# Substitutions in a helical minibinder against UPF0201 protein EYP68_01055

A leucine next to a proline in a target loop was the most distinctive residue of the site, touched by both helices of the starting 63-residue minibinder. The target was UPF0201 protein EYP68_01055 from a Thermoproteota archaeon, possibly a single domain of it.

Target sequence: MSEDRFEVEVETPLYPTESKDAVIRAILNIVPAEIEEIKMIEGNPPLLLLKKRGHEALMKIHHLLRRERILDTARDMLIFSMKRSGMMTLLLHKQAAYLGELRLCTSEEESPLGAIKVRLTFKGDVSLFLDWLTPKTVSGRVQKEVKISELIESKISEGYS

Starting binder: GRRRRRRELREWRRHYEAAFDRVERELRARAASGGDEAAEILLRKHRRQRRRFLEWIEERLRR

All structures and outcomes were computed, so each verdict reflects a model's interface score and no experiment. Each mutant was made from, and compared with, the incumbent, the best design up to that point. Target residues are labelled as such, and all others belong to the binder.

## W12L

W12, in the first helix, lay against target Q95 and Y98. Leucine left predicted affinity about unchanged, and the starting design was retained. L12 touched only target Y98, suggesting that the large indole ring contributed little that a smaller hydrophobic group could not.

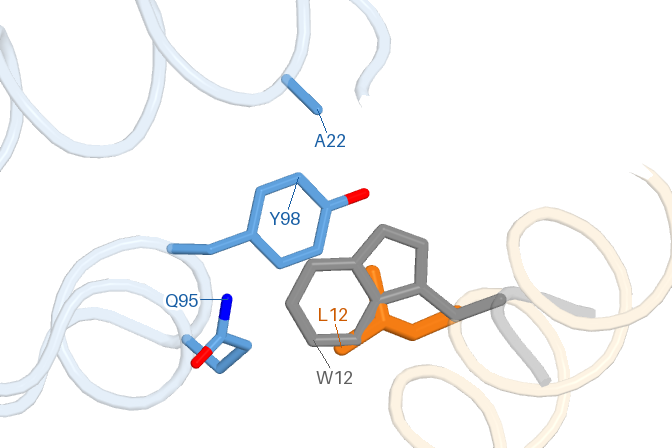
W12L with target A22, Q95 and Y98, showing the old side chain in gray, the new one in orange and target residues in blue. Dashes in these pictures mark polar contacts in a single prediction; a bond that most other predictions lack is treated as absent in the text.

## Y16D/F20Y/Q49F

Y16 and F20 in the first helix and Q49 in the second all contacted target L113, and also met target E18, T17 and Y15, respectively. The mutant was far inferior by the score. The model could not place it reliably. Aspartate near a leucine and a glutamate was plausibly unfavorable, but the three effects could not be separated.

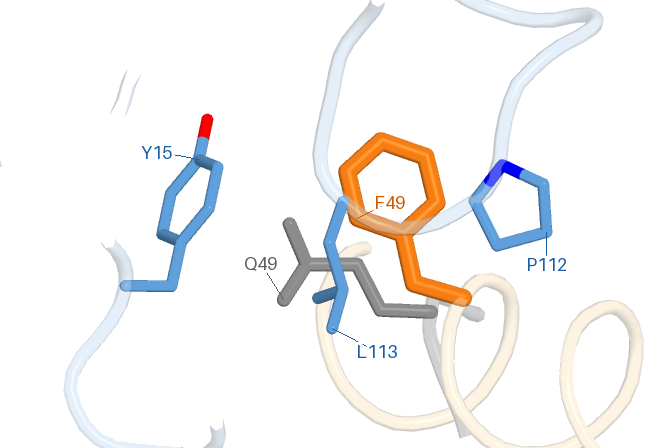
Q49F with target Y15, P112 and L113.

## Q49E

Q49 rested against target Y15 and L113. With glutamate there, predicted affinity fell. E49 hydrogen-bonded to the backbone of target L113 and F53 reached target P112, but neither position 49 nor K45 still contacted target Y15. The new bond probably did not repay that loss and the cost of partly burying a charge.

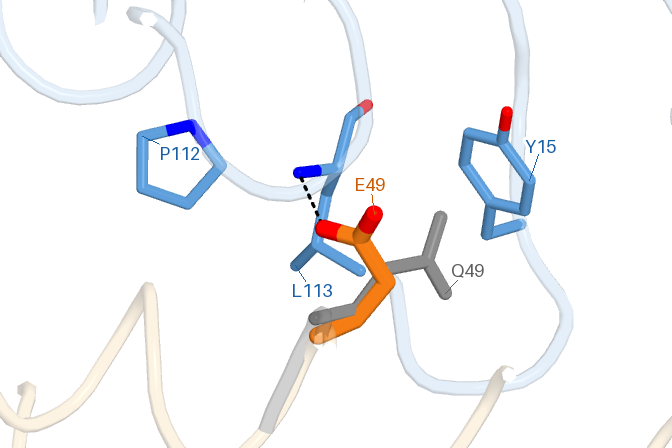
Q49E with target Y15, P112 and L113.

## R5W/W12L/R22F

In the first helix, R5 formed a salt bridge with target E101, W12 met target Q95 and Y98, and R22 grazed target P16. This mutant underperformed badly in silico and had no dependable binding pose. Since W12L alone had been neutral, the cause probably involved one or both arginine replacements.

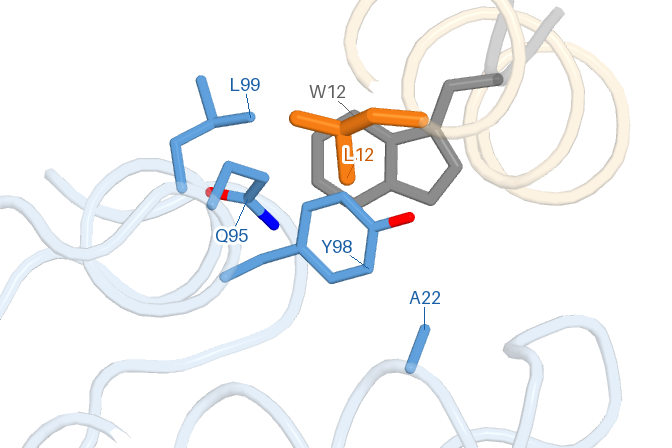
W12L, from the triple mutant, with target A22, Q95, Y98 and L99.

## A19L

The methyl group of A19, in the first helix, sat against target T17. Leucine made the design much less likely to bind, by the model. The complex was too uncertain to assign contacts, but a longer side chain may have lacked room so close to the target loop.

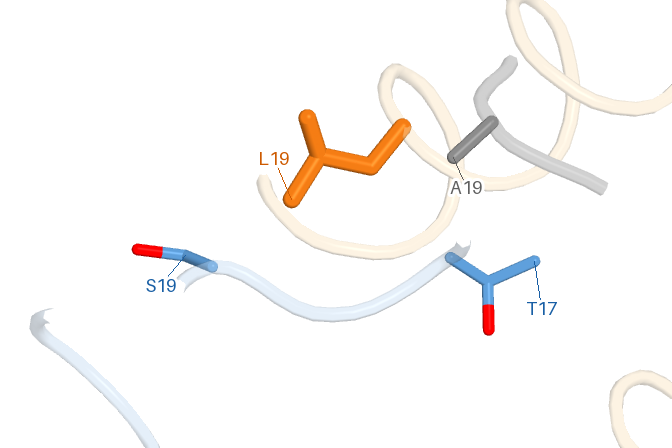
A19L with target T17 and S19.

## A19I

The same alanine, adjoining target T17, was changed to isoleucine. Predicted affinity decreased sharply, again without a reliable pose. Similar results from two differently branched side chains suggested that bulk itself was the difficulty.

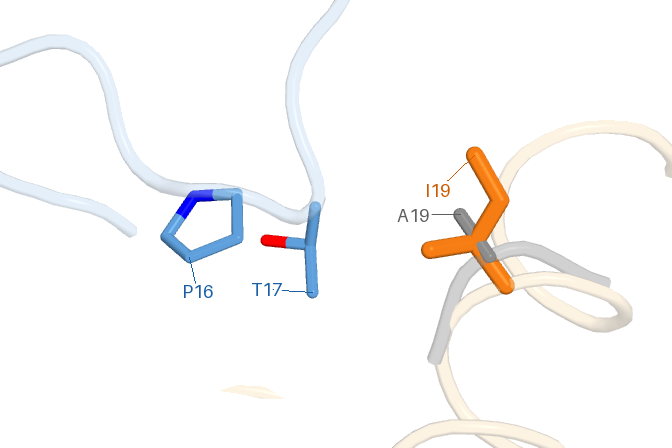
A19I with target P16 and T17.

## K45R

K45, in the second helix, lay along target Y15 and hydrogen-bonded to it. The arginine mutant was comparable by the score and was not adopted. R45 kept the packing without the hydrogen bond, implying that a long, positively charged side chain beside the ring was sufficient.

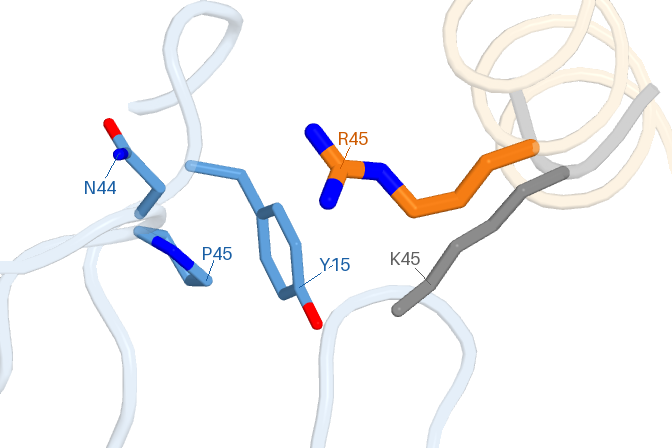
K45R with target Y15, N44 and P45.

## Y16F

Y16 contacted target E18 and L113, and phenylalanine removed only its hydroxyl. Predicted affinity fell steeply. F16 touched the same two residues, so the contacts did not explain the result. The hydroxyl may have suited the polar surroundings of target E18, although it made no evident hydrogen bond in the starting design.

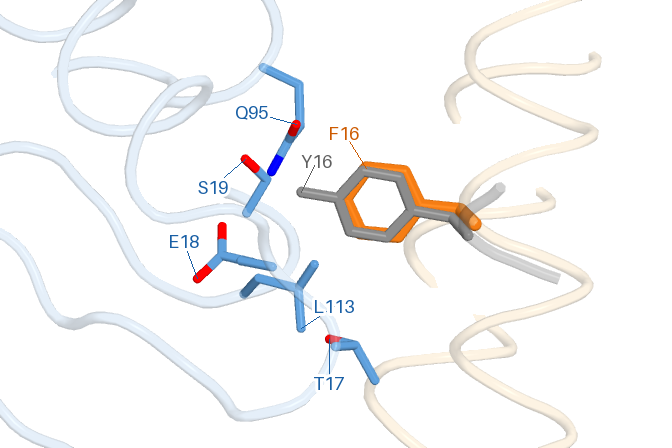
Y16F with target T17, E18, S19, Q95 and L113.

## W12Y

Tyrosine replaced the tryptophan lying on target Q95 and Y98. The mutant outperformed the starting design in silico and became the incumbent. Y12 kept both contacts and added target A22. Elsewhere, R52 gained a hydrogen bond to the backbone of target E110, while F20 left target L113 and K45 lost its hydrogen bond to target Y15. A narrower ring with a polar tip apparently fitted this partly polar patch better.

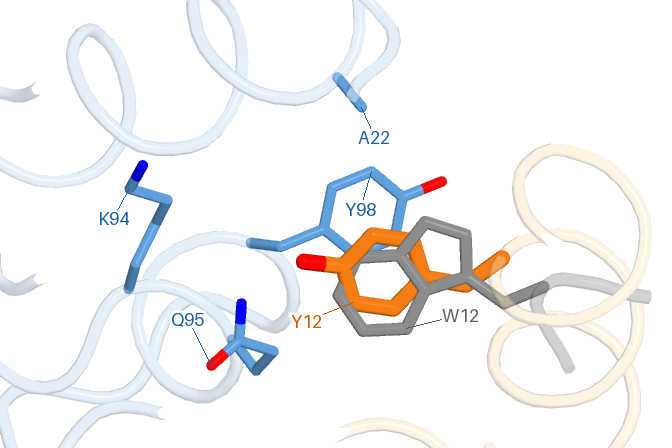
W12Y with target A22, K94, Q95 and Y98.

## K45Q

In the new incumbent, K45 still packed against target Y15. Glutamine made binding less likely, by the model. Q45 only brushed the tyrosine, although F20 returned to target L113. As arginine had been tolerated, the position seemed to need length, positive charge or both.

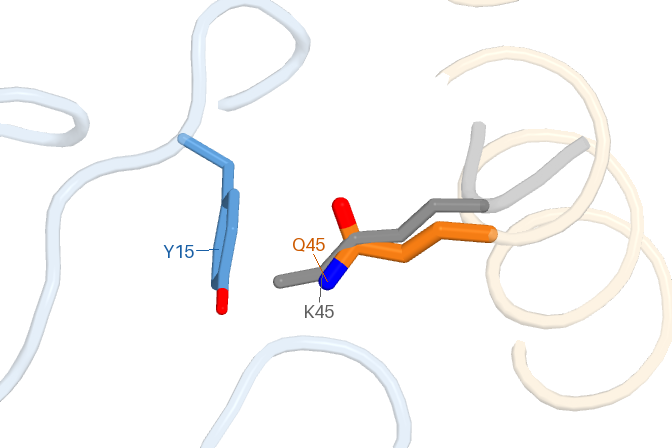
K45Q with target Y15.

## Y12F

Y12 touched target A22, Q95 and Y98. Without its hydroxyl, the design was inferior by the score. F12 no longer reached target A22, R52 lost its bond to target E110, and F20 regained target L113. This partial return to the starting contacts suggested that the hydroxyl underlay the advantage of tyrosine.

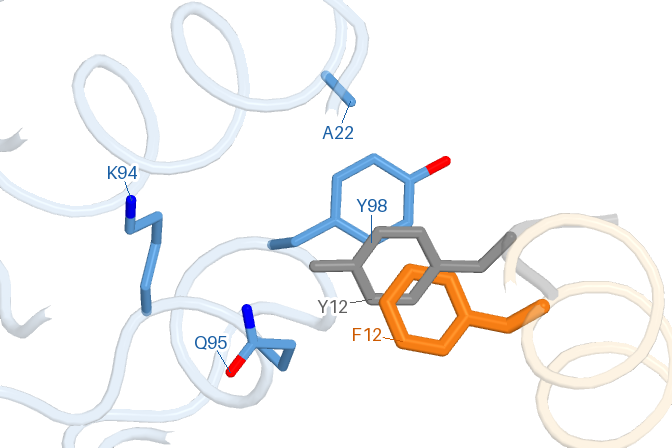
Y12F with target A22, K94, Q95 and Y98.

## E8L/A19G/A38R

E8, in the first helix, touched target L99 and formed a salt bridge with target R25. A19 adjoined target T17, while A38, in the second helix, had no stable target contact. Predicted affinity rose, and all three substitutions were carried forward.

L8 packed against target L99, G19 made only marginal contact with target T17, and R38 remained clear of the target. R22 gained a hydrogen bond to the backbone of target P16. On the other hand, R5 lost its salt bridge to target E101, Y16 left target T17, and R4 approached the like-charged target R25. Leucine may have been a better partner for target L99, and glycine may have allowed a closer approach, but no substitution was tested alone.

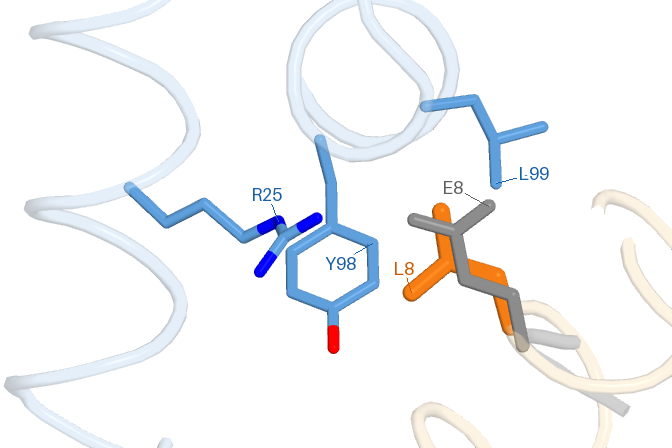
E8L with target R25, Y98 and L99.

## Y12R

Arginine was placed where Y12 contacted target A22, Q95 and Y98. A large decrease in predicted affinity followed. R12 hydrogen-bonded to target Q95 and touched target Y98, but missed target A22. Y16 also left target A22 and traded a hydrogen bond with target E18 for one with the backbone of target S19. A flexible, charged chain was probably a poor substitute for an uncharged ring in this patch.

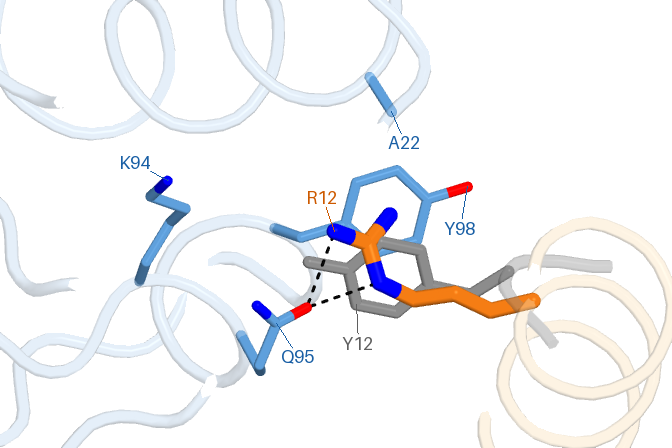
Y12R with target A22, K94, Q95 and Y98.

## L9E/Q49V/W56H

L9, in the first helix, touched target L99, and Q49 met target Y15 and L113. W56, in the second helix, covered target H93, Q95, A96 and L99. The mutant was far less likely to bind, by the model, and its placement was uncertain. Loss of hydrophobic cover over target L99 was a plausible cause, though no single substitution could be blamed.

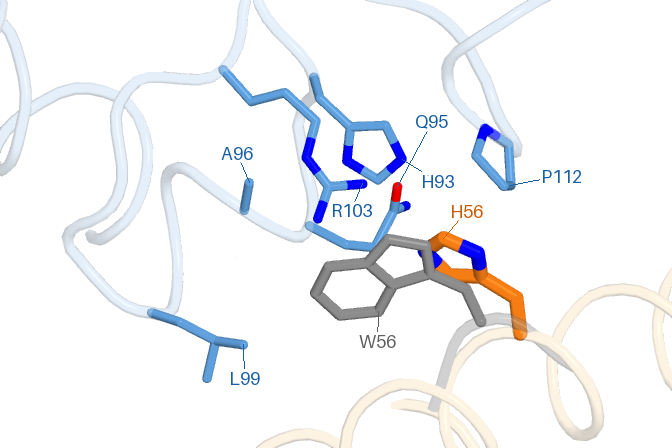
W56H with target H93, Q95, A96, L99, R103 and P112.

## V23Q/R52E/R60V

V23, in the first helix, rested on target P16 and T17. In the second, R52 touched target P112 and hydrogen-bonded to the backbone of target E109 and E110, while R60 paired with target E101. The mutant underperformed in silico. Q23 and E52 preserved the packing, but the backbone bonds and salt bridge disappeared, and V60 merely skimmed target L99. Removing two arginines and adding a carboxylate near target glutamates probably hurt, although the individual costs were unresolved.

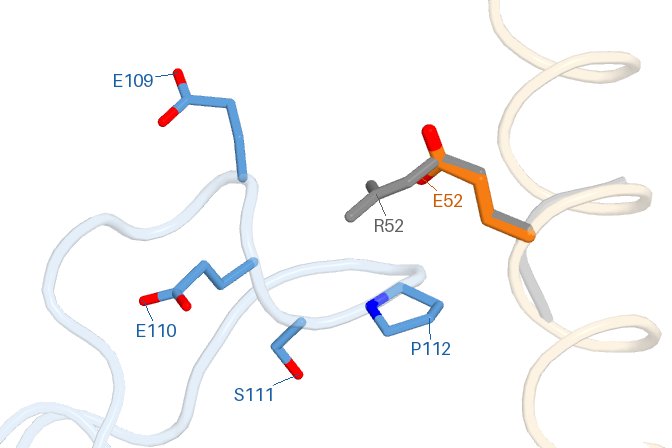
R52E with target E109, E110, S111 and P112.

## L9V

L9 packed against target L99. Shortening it to valine had little effect on predicted affinity, and leucine was kept. V9 maintained the contact, suggesting that either aliphatic side chain was adequate.

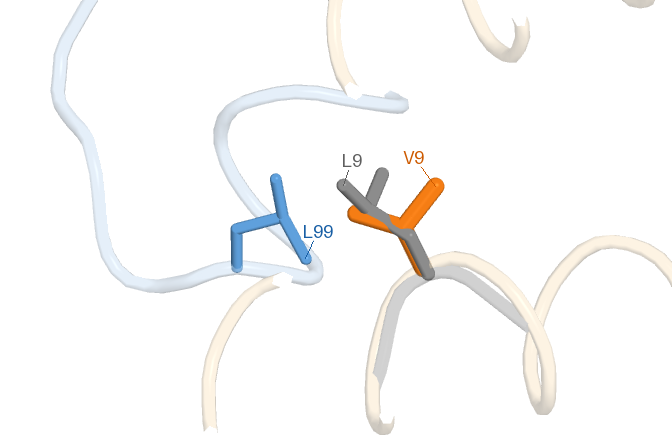
L9V with target L99.

## R50H

R50, in the second helix, made no persistent contact with the target. The histidine mutant was superior by the score and replaced the incumbent. H50 made no such contact either. However, H46 now packed against target P16 and T17, and Y16 moved from target E18 and S19 to T17, giving up its hydrogen bond to target E18. The benefit was presumably indirect, perhaps a change in how the helices settled against this loop.

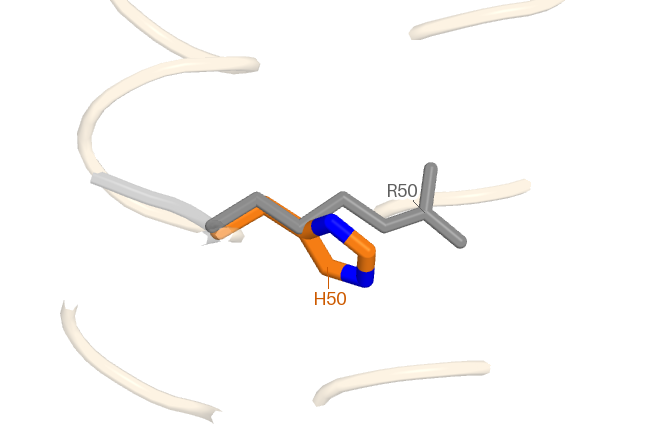
R50H, with no target residue close enough to be drawn.

## I41V/H50R/R60A

I41 and H50, both in the second helix, lacked stable target contacts, whereas R60 formed a salt bridge with target E101. Predicted affinity decreased, and the incumbent stood. None of the new side chains held a target contact. R5 left target L99 to pair with target E101, Y16 swung from target T17 back to E18, and K45 lost target Y15. Undoing R50H probably contributed, but its share could not be distinguished from those of R60A and I41V.

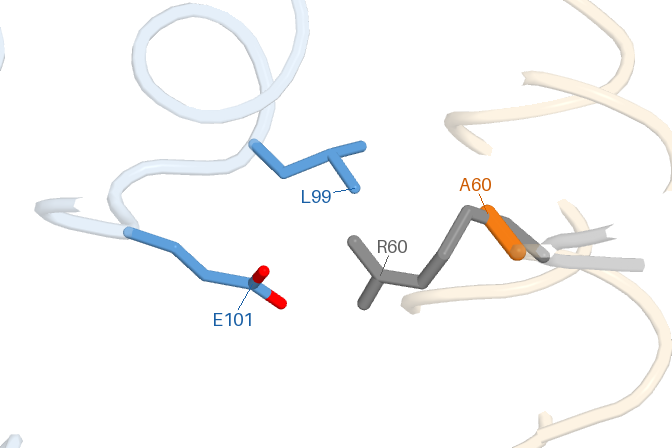
R60A with target L99 and E101.

## Final design and preferences of the site

The best design carried E8L/W12Y/A19G/A38R/R50H and was far superior to the starting binder by the score, with a confidently modelled interface.

Final binder: GRRRRRRLLREYRRHYEAGFDRVERELRARAASGGDERAEILLRKHRRQHRRFLEWIEERLRR

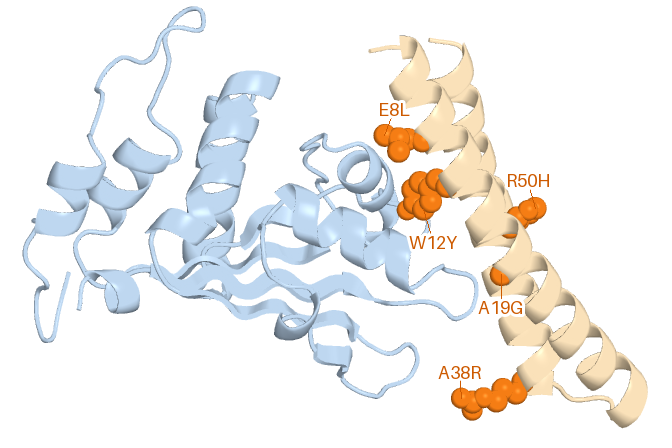
The final complex, with the target in pale blue, the binder in pale orange and side chains that differ from the start as orange spheres.

The predictions favored tyrosine at both 12 and 16, where phenylalanine was inferior. In the final model, Y12 lay against target A22, Q95 and Y98 and hydrogen-bonded to target Q95, while Y16 joined Q49 and F53 around target L113. L8, L9 and W56 gave target L99 hydrophobic cover, with valine also acceptable at 9.

Along target Y15, P16 and T17, the model preferred lysine or arginine at 45, glutamine over glutamate at 49, and a very small residue at 19. F20, R22, V23 and H46 completed this face, apparently helped indirectly by H50. R52 and R60 complemented the acidic target residues E109, E110 and E101, although they and W56 were only tested in combinations.

The predictions argued against bulk at 19, arginine at 12, glutamine at 45, and added negative charge near target L113 or the target's glutamates. A new hydrogen bond did not rescue mutants that gave up packing to make it.